The surface this nanobody covers is made of several helical stretches and their neighbouring loops, where oily side chains sit among charged ones. It belongs to our target, a DUF429 domain-containing protein from Alphaproteobacteria.

The target sequence: MDLFGGTPAETATVVGLDLTGSAERLSGFCRMRGCEAETTTLGDDSAIIDAVLASEPDLVSIDSPLCLPVGRTKVTDDDPARNEAGILRVSERILKRRGINVYPCLLPSMQKLTERGIRLAAALRNQGLQVIECYPGAAQDIMGIPRKGAGEEWLKLGLSEFGVTGRFKNDKLTHDELDAITCSLVGFFHLAGRTEALGGEGEEPMLVPKI

The starting nanobody: QVQLVESGGGLVQAGGSLRLSCAASGRTDTIGFTGWYRQAPGKQRELVAAISRGGITIYGDFVKGRFTISRGNAKNTVYLQMNSLSVEDTAVYYCAAYAVYRREDEPELYVNELYWGQGTQVTVSS

Modelled complex:
Amino acid sequence: MDLFGGTPAETATVVGLDLTGSAERLSGFCRMRGCEAETTTLGDDSAIIDAVLASEPDLVSIDSPLCLPVGRTKVTDDDPARNEAGILRVSERILKRRGINVYPCLLPSMQKLTERGIRLAAALRNQGLQVIECYPGAAQDIMGIPRKGAGEEWLKLGLSEFGVTGRFKNDKLTHDELDAITCSLVGFFHLAGRTEALGGEGEEPMLVPKI
Amino acid sequence: QVQLVESGGGLVQAGGSLRLSCAASGRTDTIGFTGWYRQAPGKQRELVAAISRGGITIYGDFVKGRFTISRGNAKNTVYLQMNSLSVEDTAVYYCAAYAVYRREDEPELYVNELYWGQGTQVTVSS
Repeated sequence: MDLFGGTPAETATVVGLDLTGSAERLSGFCRMRGCEAETTTLGDDSAIIDAVLASEPDLVSIDSPLCLPVGRTKVTDDDPARNEAGILRVSERILKRRGINVYPCLLPSMQKLTERGIRLAAALRNQGLQVIECYPGAAQDIMGIPRKGAGEEWLKLGLSEFGVTGRFKNDKLTHDELDAITCSLVGFFHLAGRTEALGGEGEEPMLVPKI
Repeated sequence: QVQLVESGGGLVQAGGSLRLSCAASGRTDTIGFTGWYRQAPGKQRELVAAISRGGITIYGDFVKGRFTISRGNAKNTVYLQMNSLSVEDTAVYYCAAYAVYRREDEPELYVNELYWGQGTQVTVSS
């Protein structure tokens, strides 16, 4: 519980968002205050923005690519720059070299998410909010927490080992809500000065916890 | 890198007690979580209990306070104390450990692995 003691994170409120590629597939939302996680699921961008603003967060941590690979002009495969700049960012290449599974940000199945994430991050930043990019799978691998595919009870146990409290310990949550909790936790690591920023020049940094 | 050996299984009458042990060897410093699963014939393997390095515990719903997971003083051994056993508890019980370590050869790699023991049979007679 004292992992963040004596830092700005100790009294912070962090919103974690496990974003999906469309409003019809609900996104995971977590408000974490004093290590207590409150979660829900939300659909469209206006609902997400309203919930974020109502939370009065010190930081928003979003599970989505928040930039294109350097050199790209749009997400789709008909971008003339695709042949040179590709579909991967430097941060994703770093994760892959470290043995951490990650999808390329512009894989066809990822393109809607990446476009949505870039737009949402800009909207939140225009409201004066601090926003970071997080990948909960990387955070879980680094923290030694089994990913949701190994069984959600292992993930809940891992989150509890890092001091997270809340309804999730007794209630069934969606996988998106559990990943949103992980995003919030990465935000606390960030406010405590305990993250590594991945990515190259001109890229949005992807934040991973330092253990 | 991690080996798990279960012991303490056997035949017990309904209402009785049994204590299972899981001894870990090898790179035990990499283990973050240890747990017990069970598998009855024709059923899926299910979580019985797990314990974190820091001592936080979880239990499957069917346990209903009858079982207790604990860690030995040296932290290489994890125990499952099973009380008030019924015939529905008959299964092979497996120890599992979740380990994280970094291979520092080139390139640096995060390795996350779930290790399994060979299992120990628990049979509860009526």

Residues are numbered sequentially along each chain, not by an antibody scheme. The binder's CDR1 and CDR2 loops and nearby framework meet the target's helical face from E153 to E161. CDR3 reaches across target D141 to P146 and over to R98 and I100.

All structures and binding effects here are computed, not measured. Each variant is compared with the template, the best design so far.

Problem: What consequence does Y98F, in CDR3, have for predicted binding?

Solution: Essentially none, and the template stays. Binder Y98 lies against target loop residues G144, I145 and P146. Phenylalanine keeps the last two, while binder N112 gains a hydrogen bond to target D141. The tyrosine hydroxyl appears dispensable.

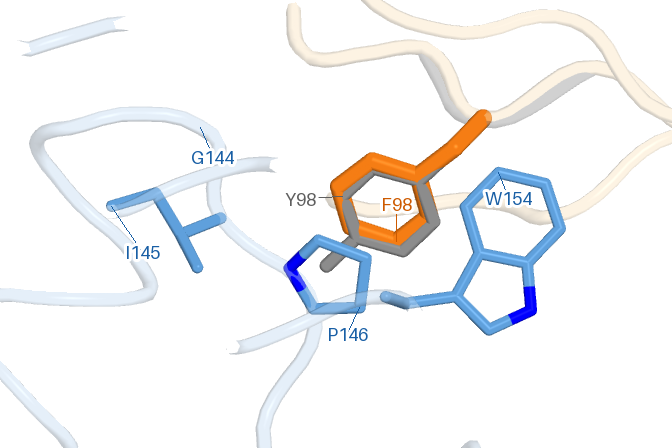
Y98F beside target G144, I145, P146 and W154, with the old side chain gray, the new one orange and target residues blue. These views use one predicted model apiece and draw its polar contacts as dashes; the discussion ignores those that don't recur across predictions.

Problem: True or false: the A50Q variant is predicted to bind less tightly than the template.

Solution: True, so alanine stays. In CDR2, A50 touches target W154. Glutamine also reaches E153 and L157, and other contacts appear nearby, but binder Y98 loses target I145. A longer, polar side chain may crowd this oily spot, so extra contacts need not mean a better fit.

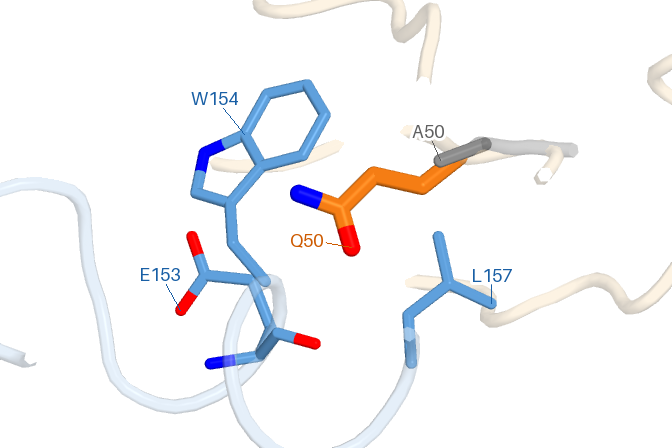
A50Q with target E153, W154 and L157.

Problem: Does I56H, in CDR2, weaken or strengthen the modelled grip?

Solution: Neither, and isoleucine stays. It rests on target L157 and S160, whereas histidine keeps S160, leaves L157 and hydrogen-bonds to E161. The polar gain seems to offset the hydrophobic loss.

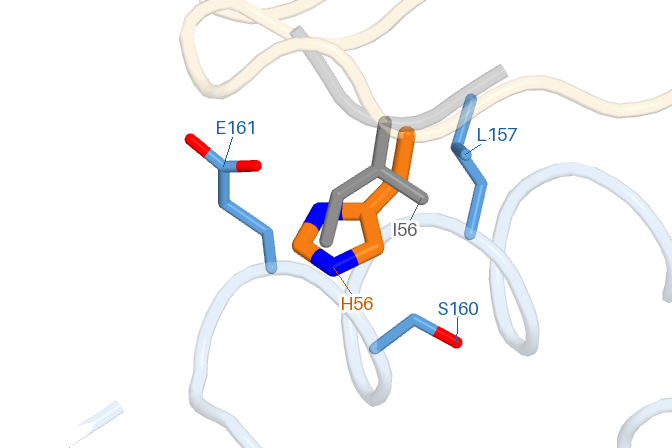
I56H with target L157, S160 and E161.

Problem: Classify Y110E, in CDR3, as enhancing, reducing or neutral for predicted affinity.

Solution: Strongly reducing, and it is dropped. Y110 makes a backbone-to-backbone hydrogen bond with target R98 and nestles against R98, I100 and I142. The variant cannot be placed reliably on the target, so its contacts are unknown. A charged carboxylate is probably a poor replacement for a ring beside two isoleucines.

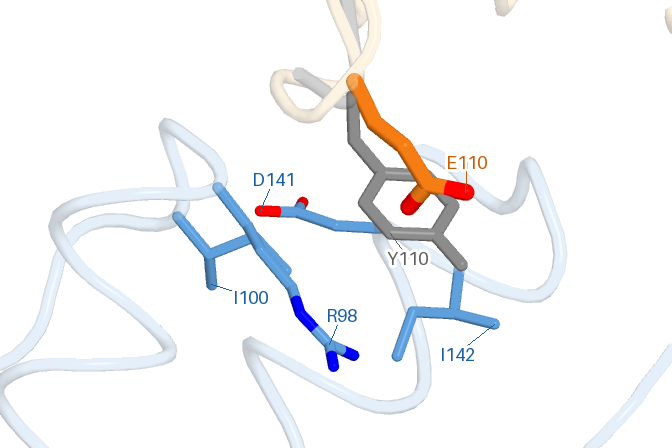
Y110E with target R98, I100, D141 and I142.

Problem: For F33W, in CDR1, which way does predicted binding move, if at all?

Solution: Sharply downward, so phenylalanine stays. F33 sits among target P146, W154, L157 and G158, bridging loop and helix. Tryptophan yields no trustworthy model of the complex. It is still aromatic, so its larger size is the likely trouble.

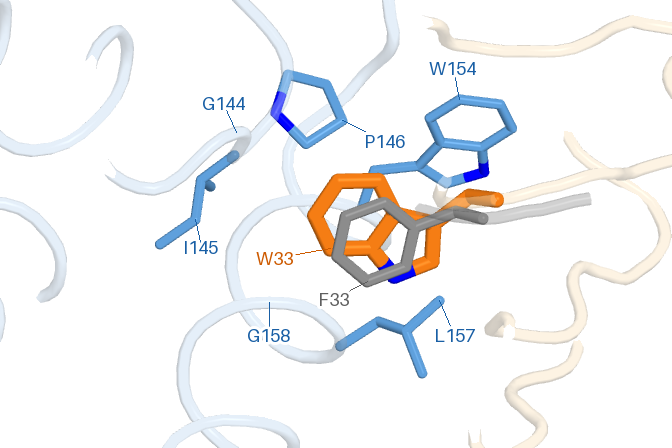
F33W with target P146, W154, L157 and G158.

Problem: What does G54H, in CDR2, do to computed binding?

Solution: It leaves it about the same, and glycine stays. The backbone here hydrogen-bonds to target E161. Histidine preserves that bond, leans on E161 and adds a side-chain hydrogen bond to it. Perhaps the new bond does little more than replace one with water.

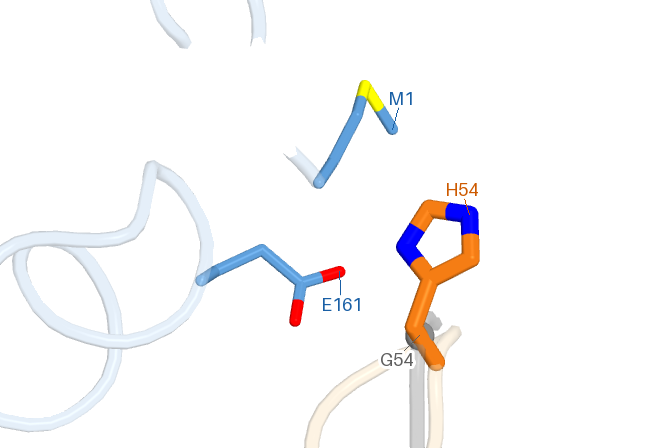
G54H with target M1 and E161.

Problem: True or false: the L109V variant is expected to bind less tightly than the template.

Solution: False; it is predicted to bind more tightly and becomes the template. Both leucine and valine at this CDR3 position touch target R98, while neighbouring binder Y110 stops packing against that arginine. The contacts do not explain the gain, though valine's preference for an extended backbone might suit the loop.

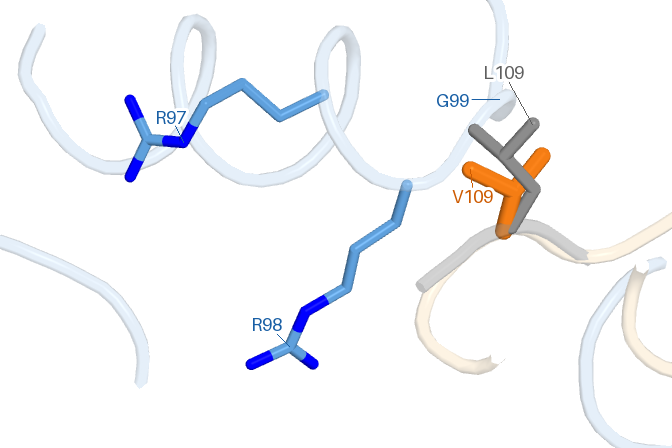
L109V with target R97, R98 and G99.

Problem: Do S52R in CDR2 and Y110Q in CDR3 together weaken or strengthen the predicted grip?

Solution: They weaken it greatly, and neither is kept. S52 touches target L157 and hydrogen-bonds to E161, but arginine only rests against E161, and binder G54 loses its bond there too. Q110 retains the backbone bond with target R98 and adds one to the backbone of D141, yet gives up I100 and I142. Either set of losses could be responsible.

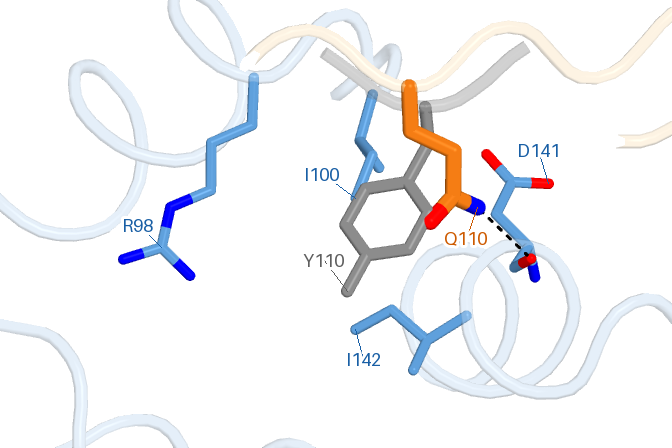
Y110Q with target R98, I100, D141 and I142.

Problem: Is V100S, in CDR3, predicted to be affinity-enhancing, affinity-reducing or neutral?

Solution: Enhancing, and it joins L109V in the template. Valine presses on target G144, which serine only grazes. Binder Y98 also leaves G144, but binder Y110 regains its packing against target R98, and N112 hydrogen-bonds to the backbone of target D141. A smaller, polar residue may let the rest of CDR3 settle more comfortably.

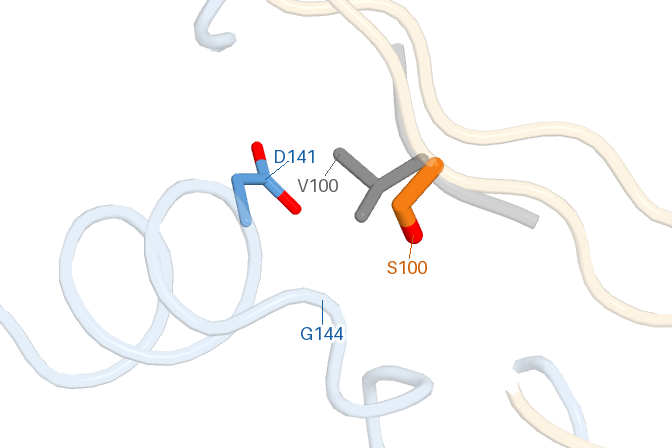
V100S with target D141 and G144.

Problem: For I58L in CDR2 combined with Y110T, give the direction of any change in modelled binding.

Solution: Downward, and the template stays. Leucine meets target E153 and L157 just as isoleucine does. Threonine holds the backbone bond with target R98 but loses the ring's contacts with R98, I100 and I142. A new salt bridge from binder E108 to target R98 does not rescue the pair. The missing ring is the likelier cause, although neither substitution is tested alone.

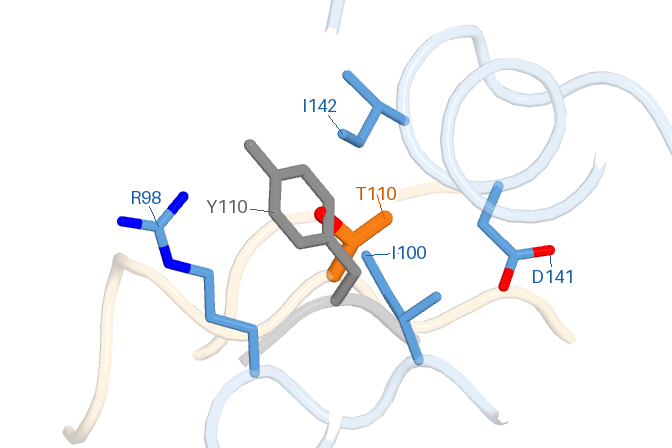
Y110T with target R98, I100, D141 and I142.

Problem: What consequence does Y98F have for predicted binding on the current template?

Solution: Again none to speak of, so tyrosine stays. Binder Y98 now contacts target I145, P146 and W154, and phenylalanine keeps I145 and P146. On both templates, a ring against those loop residues seems sufficient.

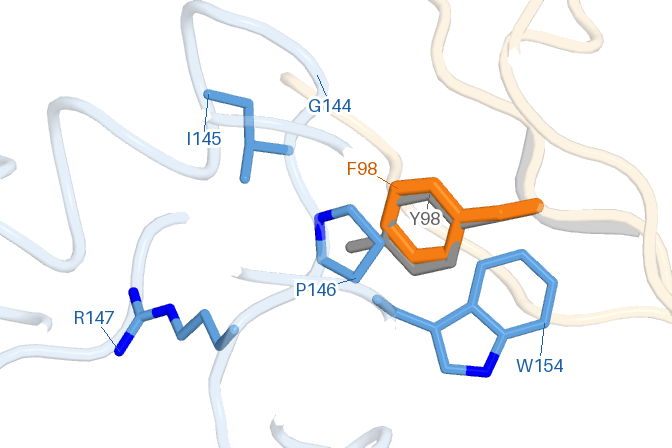
Y98F with target G144, I145, P146, R147 and W154.

Problem: True or false: the variant with I58T and L114F is predicted to bind less tightly than the template.

Solution: False; predicted binding tightens, and both substitutions enter the template. T58 keeps target L157 and replaces packing on E153 with a hydrogen bond, a natural role for a hydroxyl beside a carboxylate. In CDR3, L114 hardly reaches target W154, whereas phenylalanine lies against P146, A150 and W154. Binder L47 and A50 also pick up W154, while binder Y98 shifts from W154 to G144. Both changes make chemical sense, and the credit belongs to the pair.

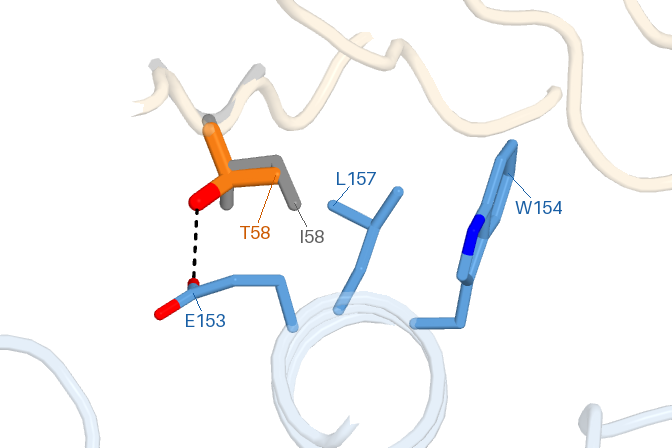
I58T with target E153, W154 and L157.

Problem: Would G55H, in CDR2, be expected to loosen or tighten the binder's grip?

Solution: Neither, and glycine stays. G55 only brushes target E161, and histidine finds no consistent partner. This position appears to lie at the margin of the interface.

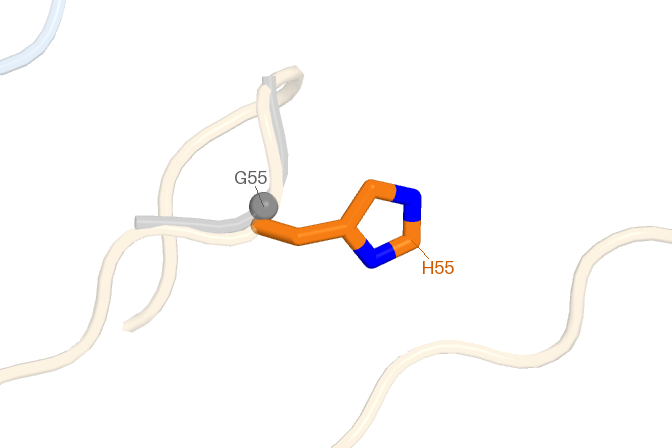
G55H, with no target residue close enough to be drawn.

Problem: Classify G35P in CDR1 plus S52T as enhancing, reducing or neutral for computed affinity.

Solution: Reducing, and both are dropped. Proline settles against target W154, which glycine scarcely contacts, and threonine reproduces serine's interactions with target L157 and E161. However, binder T58 loses its hydrogen bond to target E153. Proline's rigid backbone or threonine's extra methyl might disturb the fit, but this variant cannot separate them.

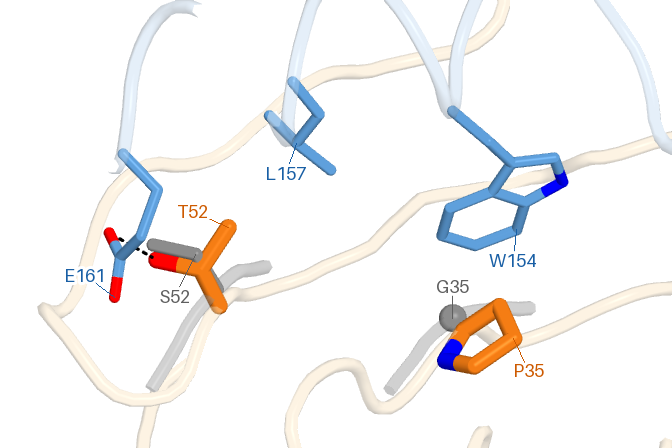
G35P and S52T with target W154, L157 and E161.

Problem: For F114W, in which direction, if any, does predicted binding shift?

Solution: There is no clear shift, so phenylalanine stays. Both rings contact target P146, A150 and W154. Unlike binder position 33, this site seems to have room for tryptophan, though the added bulk finds no new partner.

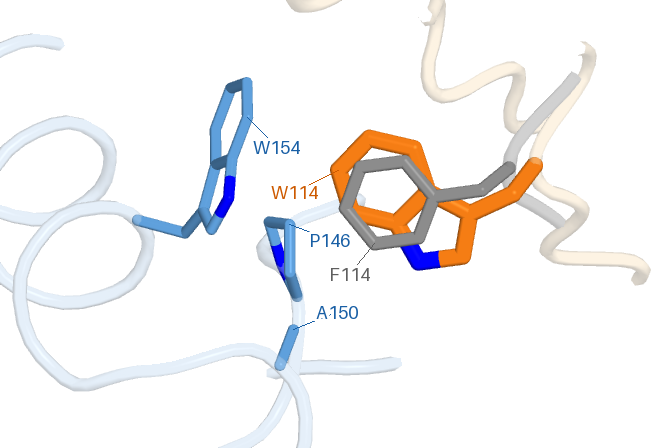
F114W with target P146, A150 and W154.

Problem: What effect does T58K have on modelled binding?

Solution: Essentially none, and threonine stays. Lysine gives up the hydrogen bond to target E153, makes one to the backbone of target K169 and still touches L157. One polar contact apparently stands in for another, so the E153 bond itself looks replaceable.

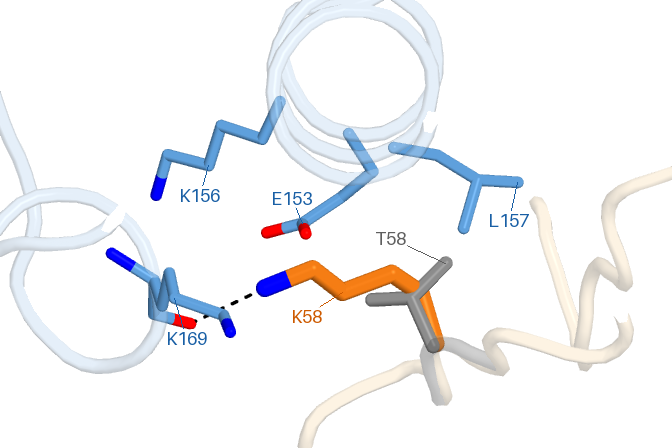
T58K with target E153, K156, L157 and K169.

Problem: True or false: the variant with G54R in CDR2 and N112H in CDR3 is predicted to bind less tightly than the template.

Solution: False; predicted binding is roughly equal, and the template stays. R54 keeps the backbone bond to target E161, rests against that residue and adds a bond to its backbone. H112 still touches target D141 but lacks asparagine's hydrogen bond to its backbone. The effects may cancel, or both may be small.

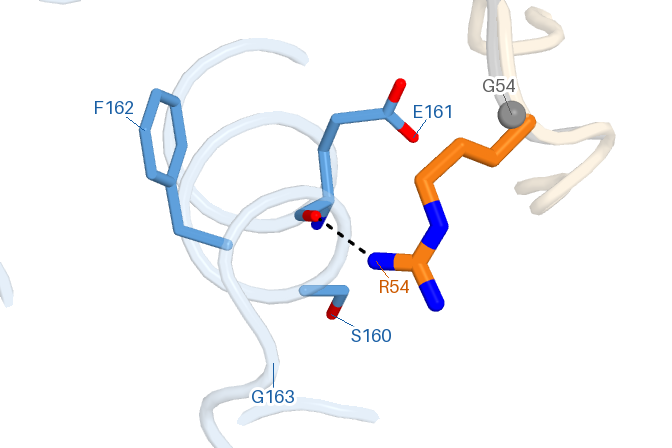
G54R with target S160, E161, F162 and G163.

The best design overall carries I58T, V100S, L109V and L114F. It is predicted to bind far better than the start, and its interface is modelled with confidence.

Its sequence: QVQLVESGGGLVQAGGSLRLSCAASGRTDTIGFTGWYRQAPGKQRELVAAISRGGITTYGDFVKGRFTISRGNAKNTVYLQMNSLSVEDTAVYYCAAYASYRREDEPEVYVNEFYWGQGTQVTVSS

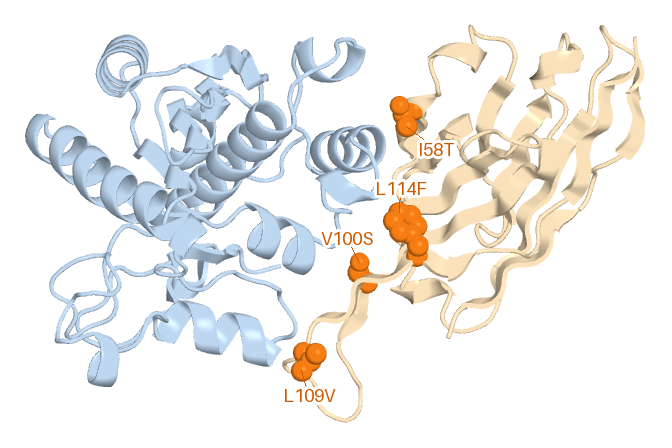
The final complex, with the target pale blue, the binder pale orange and the side chains from I58T, V100S, L109V and L114F as orange spheres.

So what does this target want? The predictions favor a close hydrophobic fit around target P146, W154 and L157. Binder F33, Y37, L47, A50 and F114 surround W154, with Y37 also hydrogen-bonding to it. Size matters in this cluster: phenylalanine is preferred to tryptophan at binder position 33 and alanine to glutamine at 50, while 114 accepts phenylalanine or tryptophan, and nearby 98 tyrosine or phenylalanine.

Along CDR3, they favor Y110, with its backbone bonded to target R98 and its ring against target I100 and I142, supported by valine at binder position 109 and serine at 100. In CDR2, they favor keeping the hydrogen bonds from S52 and the backbone of position 54 to target E161, with a residue at 58 that touches target L157 while offering a polar group.

The changes to avoid, going by these predictions, are extra bulk at binder positions 33 and 50 and loss of the ring at 110. Replacing S52 or putting proline at 35 also deserves caution, though that evidence comes only from paired substitutions. Larger polar side chains at binder positions 54 to 56 are tolerated but bring no predicted gain.